# Designing a minibinder against a bacterial putative acetyltransferase

How do you get a small protein to hold on to a surface made mostly of oily side chains? That is the problem posed by our target, a putative acetyltransferase from bacteria. The site consists of helices and loops rich in phenylalanine, leucine, isoleucine and tryptophan, with a few positive charges among them. Burying such groups can favor binding, but they offer few hydrogen bonds to fix a partner's orientation.

Here is the target: MIKSIFSRFLLILAFYAPFGYRLRPWLHRIRGVKMGKNVWIAKAVYLDELHPEDIEIGDNSIINFRTTIYTHSYFGPRQKKSSGKVIIGKDVYVGPHCLILPGVKIGDCSVIKGGTVLTRNVPSHTFWGMPNPGPLATVTVPLTPGHTQEEFVKGLRPIKKKKVTPDATLD

And here is the starting binder, with 81 residues and three helices: HHHVNLTEQDREDFRQLLSEISAQLQIVLDLMAEAIASGDDDPNSPAMKELMDAAEKFVSLMKKMFKKFSEEELMVLLAEQ

This is the structural model for those sequences.
């Protein structure tokens, strides 16, 4: 309990600390995160508070700002520790605002586009991303004070899907 | 509980080490605030080295605390504060 609280304190410290090649990775390494050489951990990166020891990050990899890595399930049945392990290879770029779910493995030399929710393994040498978001429905009753969720849902008017054009930009 | 048998020397040792930890944490936080305010992100800067050394000392003191006292002893000692 007290050692777990210390690990969580170091997580908070690393969240705000300067020096993404030195101090932030070192703080997480003390928590038990397995890291290679020359890893960049940006500001506001969350590395699992419960099982940091189940995270591996290979040499030269970059975890960009506001990316979150979980090694325990947030949805559905809780997984065993061994099923929650996250492995990030060497020379991997993980873009900003990504969510990496438990059990994900990212192969060497891959690039994860910013804003990705990563639920599957990524092969090596792969540029991986999500399609751009788009309109789902017209809102006729707002979801704000003065209206209920039921009124909002009943007021939704579906929008026909358009053909999706691939977006190749990194940022 | 059954493993908590603390002497007055143990309490003195805890208070001294807690005081050292608290002082060292303040040094770390002050150095972090300075580096953040200056925008210094040079991995070879004197500010980075000073902060790293201070953080290493802080972690070393925390490890010393965990080595000297069990979690059960620490819970009793903290509750006495």
């Amino acid at each position: 309990m007290i050692k777990s609280i210390f690990s969580r304190f170091l997580l908070i410290l690393a969240f705000y600390a300067p020096f993404g090649y030195r101090l932030r990775p070192w703080l997480h390494r003390i928590r038990g995160v397995k890291m290679g050489k020359n890893v960049w951990i940006a500001k506001a990166v969350y590395l699992d508070e419960l099982h940091p020891e189940d995270i591996e990050i290979g040499d030269n990899s970059i975890i960009n700002f506001r990316t979150t890595i979980y090694t325990h399930s947030y949805f559905g049945p809780r997984q065993k520790k061994s099923s929650g392990k996250v492995i990030i290879g060497k020379d991997v770029y993980v873009g900003p605002h990504c969510l990496i779910l438990p059990g994900v493995k990212i192969g060497d030399c891959s690039v994860i586009k910013g804003g990705t929710v990563l639920t599957r393994n990524v092969p090596s040498h792969t540029f991986w991303g999500m399609p751009n978001p788009g309109p789902l429905a017209t809102v006729t009753v707002p979801l704000t004070p003065g209206h209920t969720q039921e009124e909002f849902v009943k007021g939704l008017r579906p929008i026909k899907k358009k053909k999706v054009t691939p977006d190749a930009t990194l940022d | 509980h059954h493993h908590v048998n603390l002497t007055e020397q143990d309490r003195e040792d805890f208070r001294q080490l807690l005081s050292e930890i608290s002082a060292q944490l303040q040094i770390v936080l002050d150095l972090m605030a300075e580096a953040i305010a200056s925008g210094d992100d040079d991995p070879n800067s004197p500010a980075m080295k000073e902060l790293m050394d201070a953080a290493e000392k802080f972690v070393s003191l925390m490890k010393k605390m965990f080595k000297k006292f069990s979690e059960e002893e620490l819970m009793v000692l903290l509750a006495e504060q």

Every structure here is a model, and every effect on binding comes from calculation, not experiment. A script chooses the substitutions, always in the binder, and each design is built from and compared with the best design so far.

## 1. Positions 47 and 48

We begin in helix 2, changing alanine 47 to methionine and methionine 48 to alanine. The pair is predicted to improve binding, and we carry both forward.

Position 47 only grazes the target's Phe19, before and after. Shortening residue 48 keeps its contact with Phe19 but gives up the target's Arg22, which the binder's Met52 now reaches. The binder's Asp41 loses a hydrogen bond to the Phe19 backbone. The smaller residue may let its neighbors settle better, but we cannot separate the two substitutions.

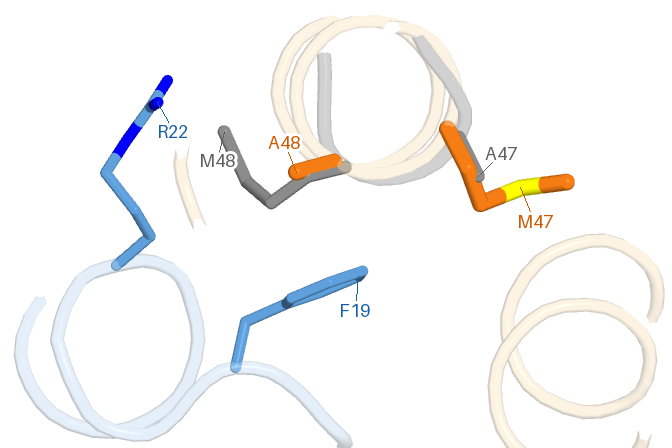
Methionine 48 to alanine and alanine 47 to methionine near the target's Phe19 and Arg22, with old side chains gray, new ones orange and target residues blue. Each close-up shows one of several predicted models, with close polar atoms joined by dashes; the discussion ignores those that don't recur across predictions.

## 2. Position 44

Next, in the loop before helix 2, we change asparagine 44 to glycine. By the model, this design is less likely to bind.

The asparagine brushes the target's Arg22, while glycine makes no lasting contact. So little is lost that the explanation may instead be a more flexible loop.

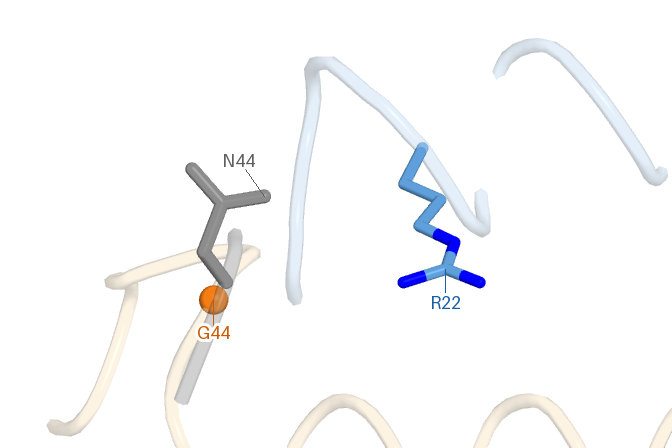
Asparagine 44 to glycine, beside the target's Arg22.

## 3. Positions 47 and 55

Methionine 47 to glutamate, with alanine 55 to glycine, is predicted to impair binding severely.

The model can no longer place the binder reliably. Previously these helix 2 residues lay lightly against the target's Phe19 and against its Trp26, respectively. Glutamate brings charge near an aromatic ring, while glycine removes a methyl group and tends to destabilize helices. Either could matter.

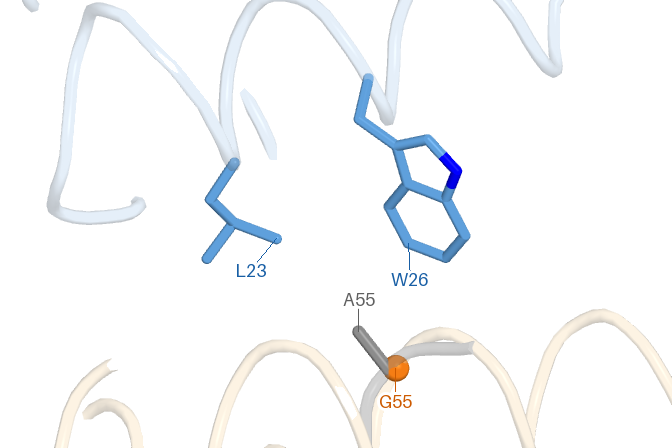
Alanine 55 to glycine, with the target's Leu23 and Trp26.

## 4. Positions 55 and 71

Now alanine 55 to glycine comes with glutamate 71 to alanine, in helix 3. The modelled binder is far less likely to bind.

Again the orientation is uncertain. Glu71 had touched the target's Ile2 and hydrogen-bonded to the backbone of its Met1 and Lys3, bonds an alanine side chain cannot make. Gly55 is common to this design and the last, which makes it a suspect, though it is never tested alone.

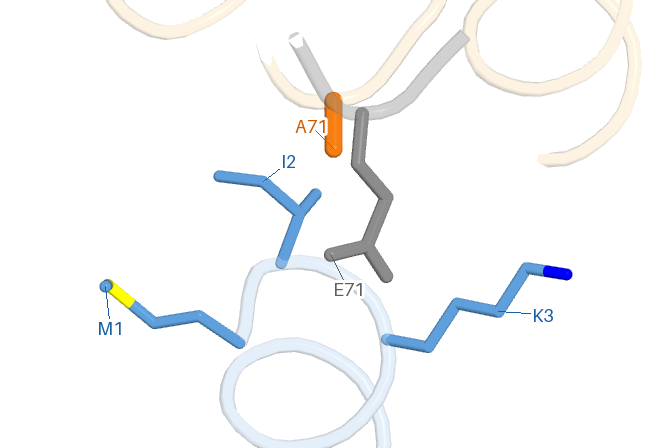
Glutamate 71 to alanine, near the target's Met1, Ile2 and Lys3.

## 5. Position 56

Changing glutamate 56 to arginine, in helix 2, leaves predicted binding essentially unchanged, so we keep the glutamate.

Both side chains rest against the target's Trp26, although arginine also brings a positive charge near its Arg22. Perhaps the contact depends mainly on the hydrocarbon stem that both residues share.

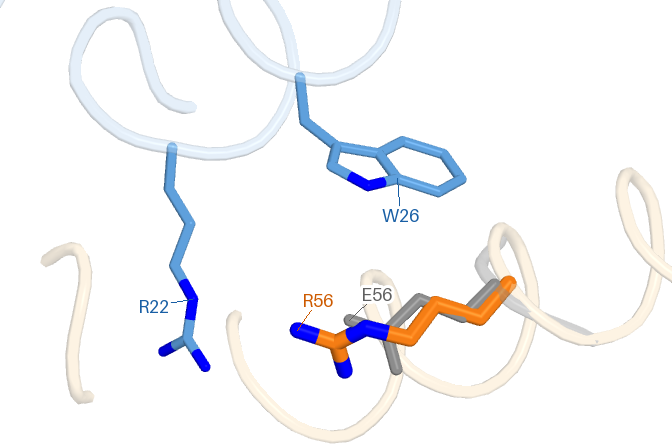
Glutamate 56 to arginine, with the target's Arg22 and Trp26.

## 6. Position 25

Over in helix 1, leucine 25 to valine is predicted to impair binding.

Leucine sits against the target's Phe9, which the shorter valine scarcely reaches. Elsewhere, the binder's Met32 trades the target's Pro18 for Tyr16. In the binder's loop, Asp41 regains its hydrogen bond while Pro43 loses one to the target's Arg22. The simplest inference is that this position needs leucine's reach.

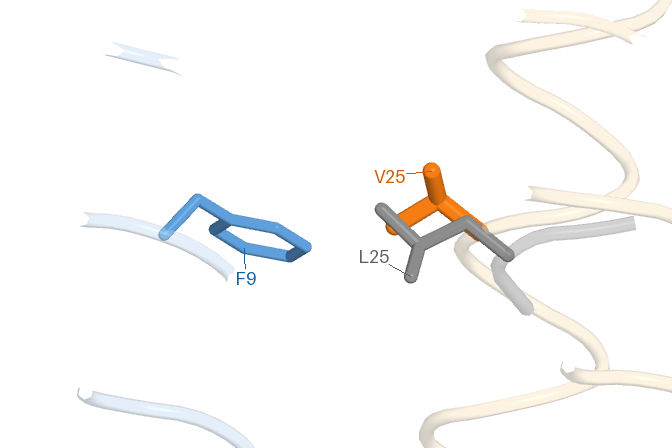
Leucine 25 to valine, facing the target's Phe9.

## 7. Position 52

With methionine 52 to valine, in helix 2, the design becomes much less likely to bind, by the model.

Methionine spans the target's Arg22, Leu23 and Trp26; with valine, no dependable arrangement emerges. A short, branched side chain probably cannot cover that stretch, and it is also less comfortable in a helix.

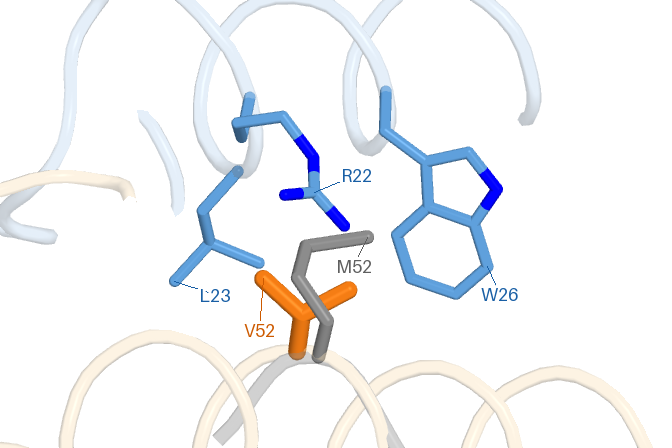
Methionine 52 to valine, with the target's Arg22, Leu23 and Trp26.

## 8. Positions 48 and 55

Staying in helix 2, we try alanine 48 to threonine and alanine 55 to arginine. Together they are predicted to impair binding sharply.

The alanines had nestled against the target's Phe19 and Trp26, respectively, and now the binder finds no convincing placement. Both replacements are larger and more polar, so crowding or the cost of burying polar groups is plausible at either position.

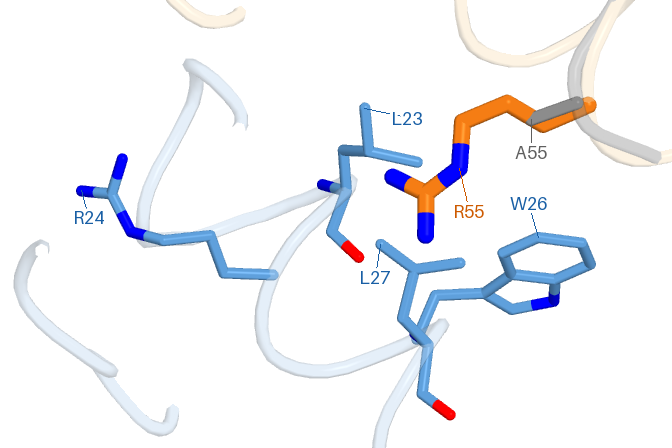
Alanine 55 to arginine, laid onto the earlier design's pose, with the target's Leu23, Arg24, Trp26 and Leu27.

## 9. Positions 40 and 42

In the loop, we change aspartate 40 to methionine and aspartate 42 to leucine. The model makes this design far less likely to bind.

Residue 40 still touches the target's Phe19, and residue 42 still skims it. The binder's Asp41 recovers its hydrogen bond, but its Pro43 loses the bond to the target's Arg22, and its Ala55 loses the target's Trp26. The aspartates may help shape the loop, or complement this positively charged target.

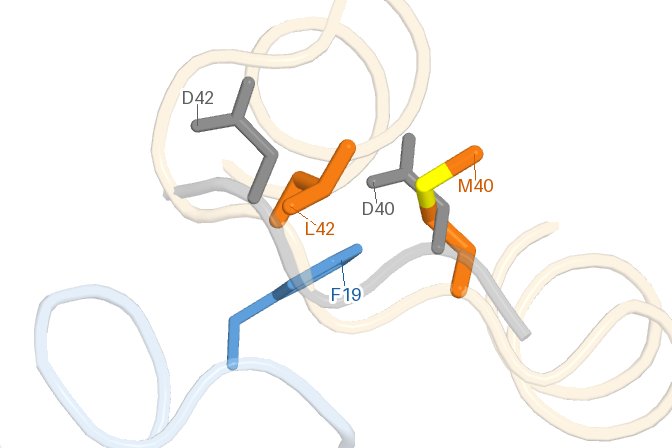
Aspartate 40 to methionine and aspartate 42 to leucine, around the target's Phe19.

## 10. Positions 62 and 74

Methionine 62 to leucine in helix 2, plus leucine 74 to proline in helix 3, is predicted to impair binding greatly.

Met62 had met the target's Phe6, and Leu74 its Ile2; the new complex is too uncertain to interpret. Proline lacks the backbone hydrogen a helix needs, making it the likelier cause, although the leucine is not cleared.

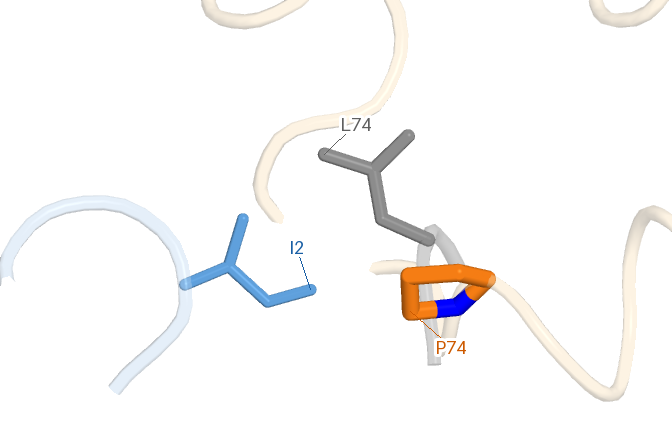
Leucine 74 to proline, laid onto the earlier design's pose, beside the target's Ile2.

## 11. Position 43

Back in the loop, proline 43 to methionine gives a design that is less likely to bind in the model.

The backbone hydrogen bond to the target's Arg22 survives, and methionine adds contact with its Tyr21. The contacts therefore do not explain the decline. Proline's rigid ring may be holding the loop in a useful shape.

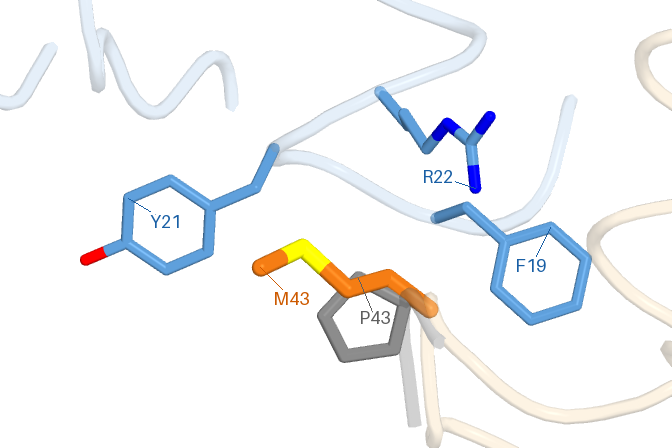
Proline 43 to methionine, with the target's Phe19, Tyr21 and Arg22.

## 12. Positions 56 and 66

We change glutamate 56 to aspartate and phenylalanine 66 to methionine, both in helix 2. This combination is predicted to impair binding.

Residue 56 keeps the target's Trp26, and residue 66 keeps its Ile2, Lys3 and Phe6. However, the binder's Phe58 slips from Phe6, and its Val59 from the target's Ile30. Losing either the broad ring or glutamate's longer stem might loosen the helix's fit.

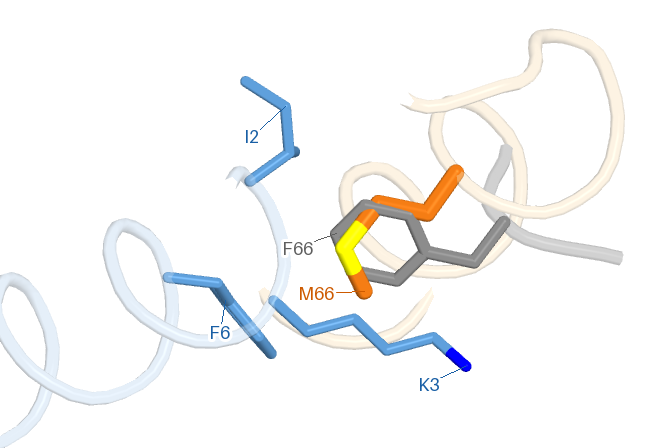
Phenylalanine 66 to methionine, against the target's Ile2, Lys3 and Phe6.

## 13. Positions 25 and 29

Take leucine 25 to threonine and leucine 29 to methionine, in helix 1. By the model, the binder is less likely to bind.

Threonine hardly reaches the target's Phe9, and residue 29 remains marginal at its Leu13. The binder's Met32 and Ala35 both lose the target's Pro18, though its Asp41, Val59 and Leu78 gain contacts. This echoes Val25, consistent with a need for length there, but Met29 may contribute.

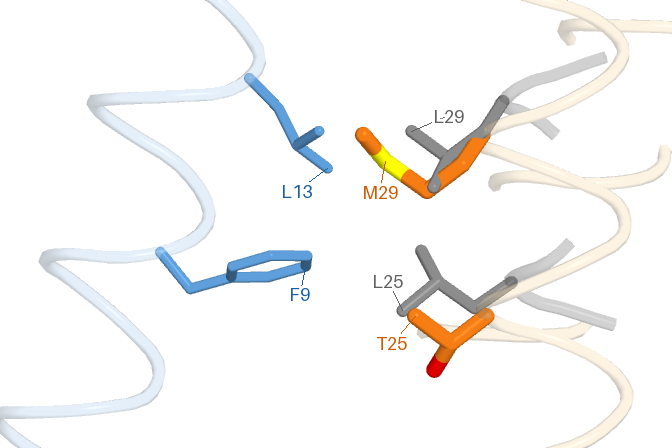
Leucine 25 to threonine and leucine 29 to methionine, with the target's Phe9 and Leu13.

## 14. Position 59

Valine 59 to alanine, in helix 2, is predicted to impair binding drastically.

Valine touches both Trp26 and Ile30 of the target. Without its two methyl groups, the model cannot settle on a complex. Since alanine suits helices well, lost hydrophobic packing is the likely reason.

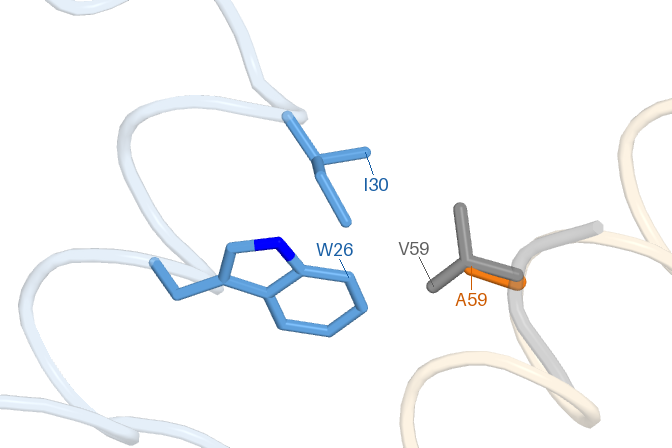
Valine 59 to alanine, near the target's Trp26 and Ile30.

## 15. Positions 29 and 71

Now we change leucine 29 to phenylalanine in helix 1 and glutamate 71 to aspartate in helix 3. The model finds this design more likely to bind, and it becomes the best design so far.

Phenylalanine makes full contact with the target's Leu13, which leucine and methionine only grazed. Aspartate keeps the target's Ile2 and the hydrogen bond to its Met1, but drops the bond to Lys3. A ring filling a gap is an appealing explanation, though neither substitution is isolated.

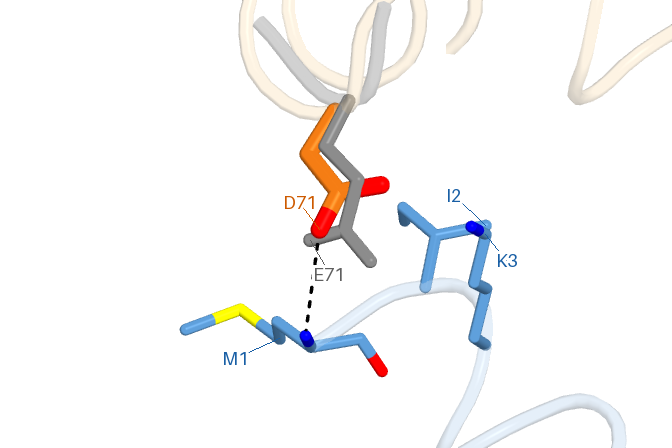
Glutamate 71 to aspartate, with the target's Met1, Ile2 and Lys3.

## 16. Position 43

In the loop, proline 43 to isoleucine is predicted to impair binding substantially.

Isoleucine touches the target's Tyr21 but loses the backbone hydrogen bond to its Arg22. The binder's Asp40 and Met47 also leave the target's Phe19. Both replacements for proline reach Tyr21 and both fare worse, suggesting that loop geometry matters more than that contact.

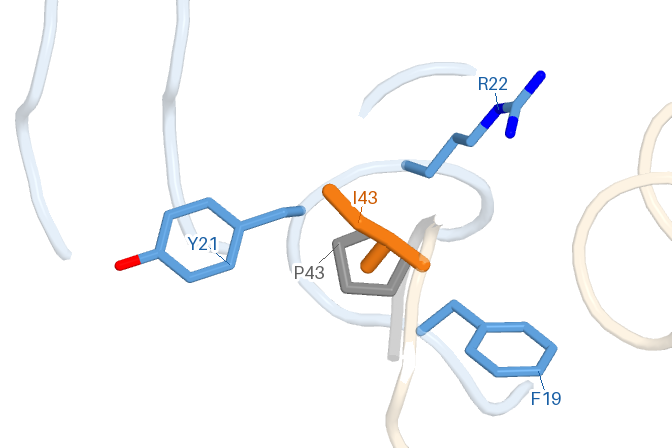
Proline 43 to isoleucine, with the target's Phe19, Tyr21 and Arg22.

## 17. Position 51

Leucine 51 to asparagine, in helix 2, is predicted to improve binding, and we keep it.

Leucine touches the target's Pro18, Phe19 and Leu23, whereas asparagine retains only Phe19. The binder's Asp40 and Met47 lose that ring, while its Asp41 regains the hydrogen bond to the Phe19 backbone. A smaller residue may let the loop reseat, but that bond also appears in poorer designs, so the contacts do not fully explain the gain.

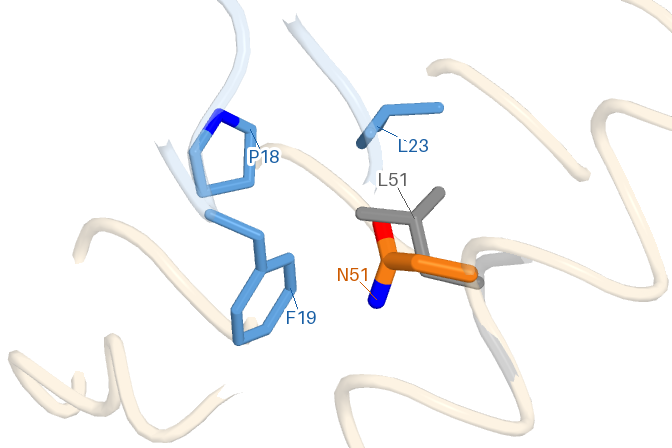
Leucine 51 to asparagine, with the target's Pro18, Phe19 and Leu23.

## What this target wants

The best design overall carries Phe29, Met47, Ala48, Asn51 and Asp71. By the model, it is far more likely to bind than the starting design, and its interface is confidently placed.

Here is its sequence: HHHVNLTEQDREDFRQLLSEISAQLQIVFDLMAEAIASGDDDPNSPMAKENMDAAEKFVSLMKKMFKKFSDEELMVLLAEQ

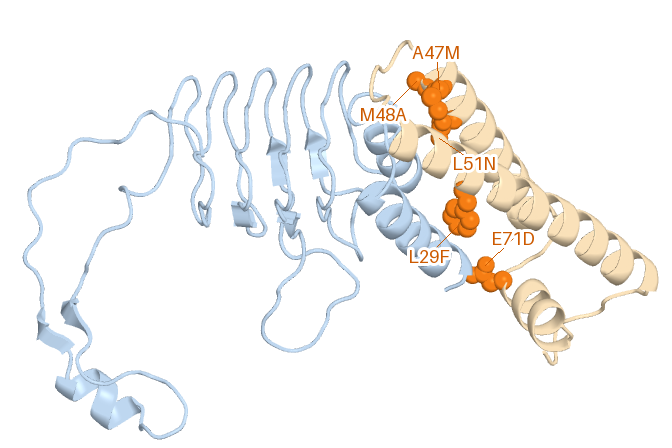
The whole final complex, with the target pale blue, the binder pale orange and side chains that differ from the start as orange spheres.

The predictions favor hydrophobic side chains of the right reach. On binder helix 1, that means Leu25 against the target's Phe9 and probably Phe29 against its Leu13, with Met32 and Ala35 covering the target's Pro18. On helix 2, the long Met52 and branched Val59 flank the target's Trp26, while Phe58, Met62 and Phe66 gather around its Phe6. Helix 3 covers the target's Ile2 with Asp71, Leu74 and Met75.

Around the target's Phe19 and Arg22, the predictions favor the binder's aspartate-rich loop with Pro43 and Asn44 intact, and a modest, polar residue at 51. Alanines at 48 and 55 look worth keeping, on the evidence of paired substitutions, while position 56 accepts either glutamate or arginine.

They argue against shortening residues 25, 52 or 59, replacing Pro43 with a larger oily residue and, less certainly, putting glycine or proline into the contacting helices. Even on this oily site, the model favors extra hydrophobic bulk only where it appears to fit.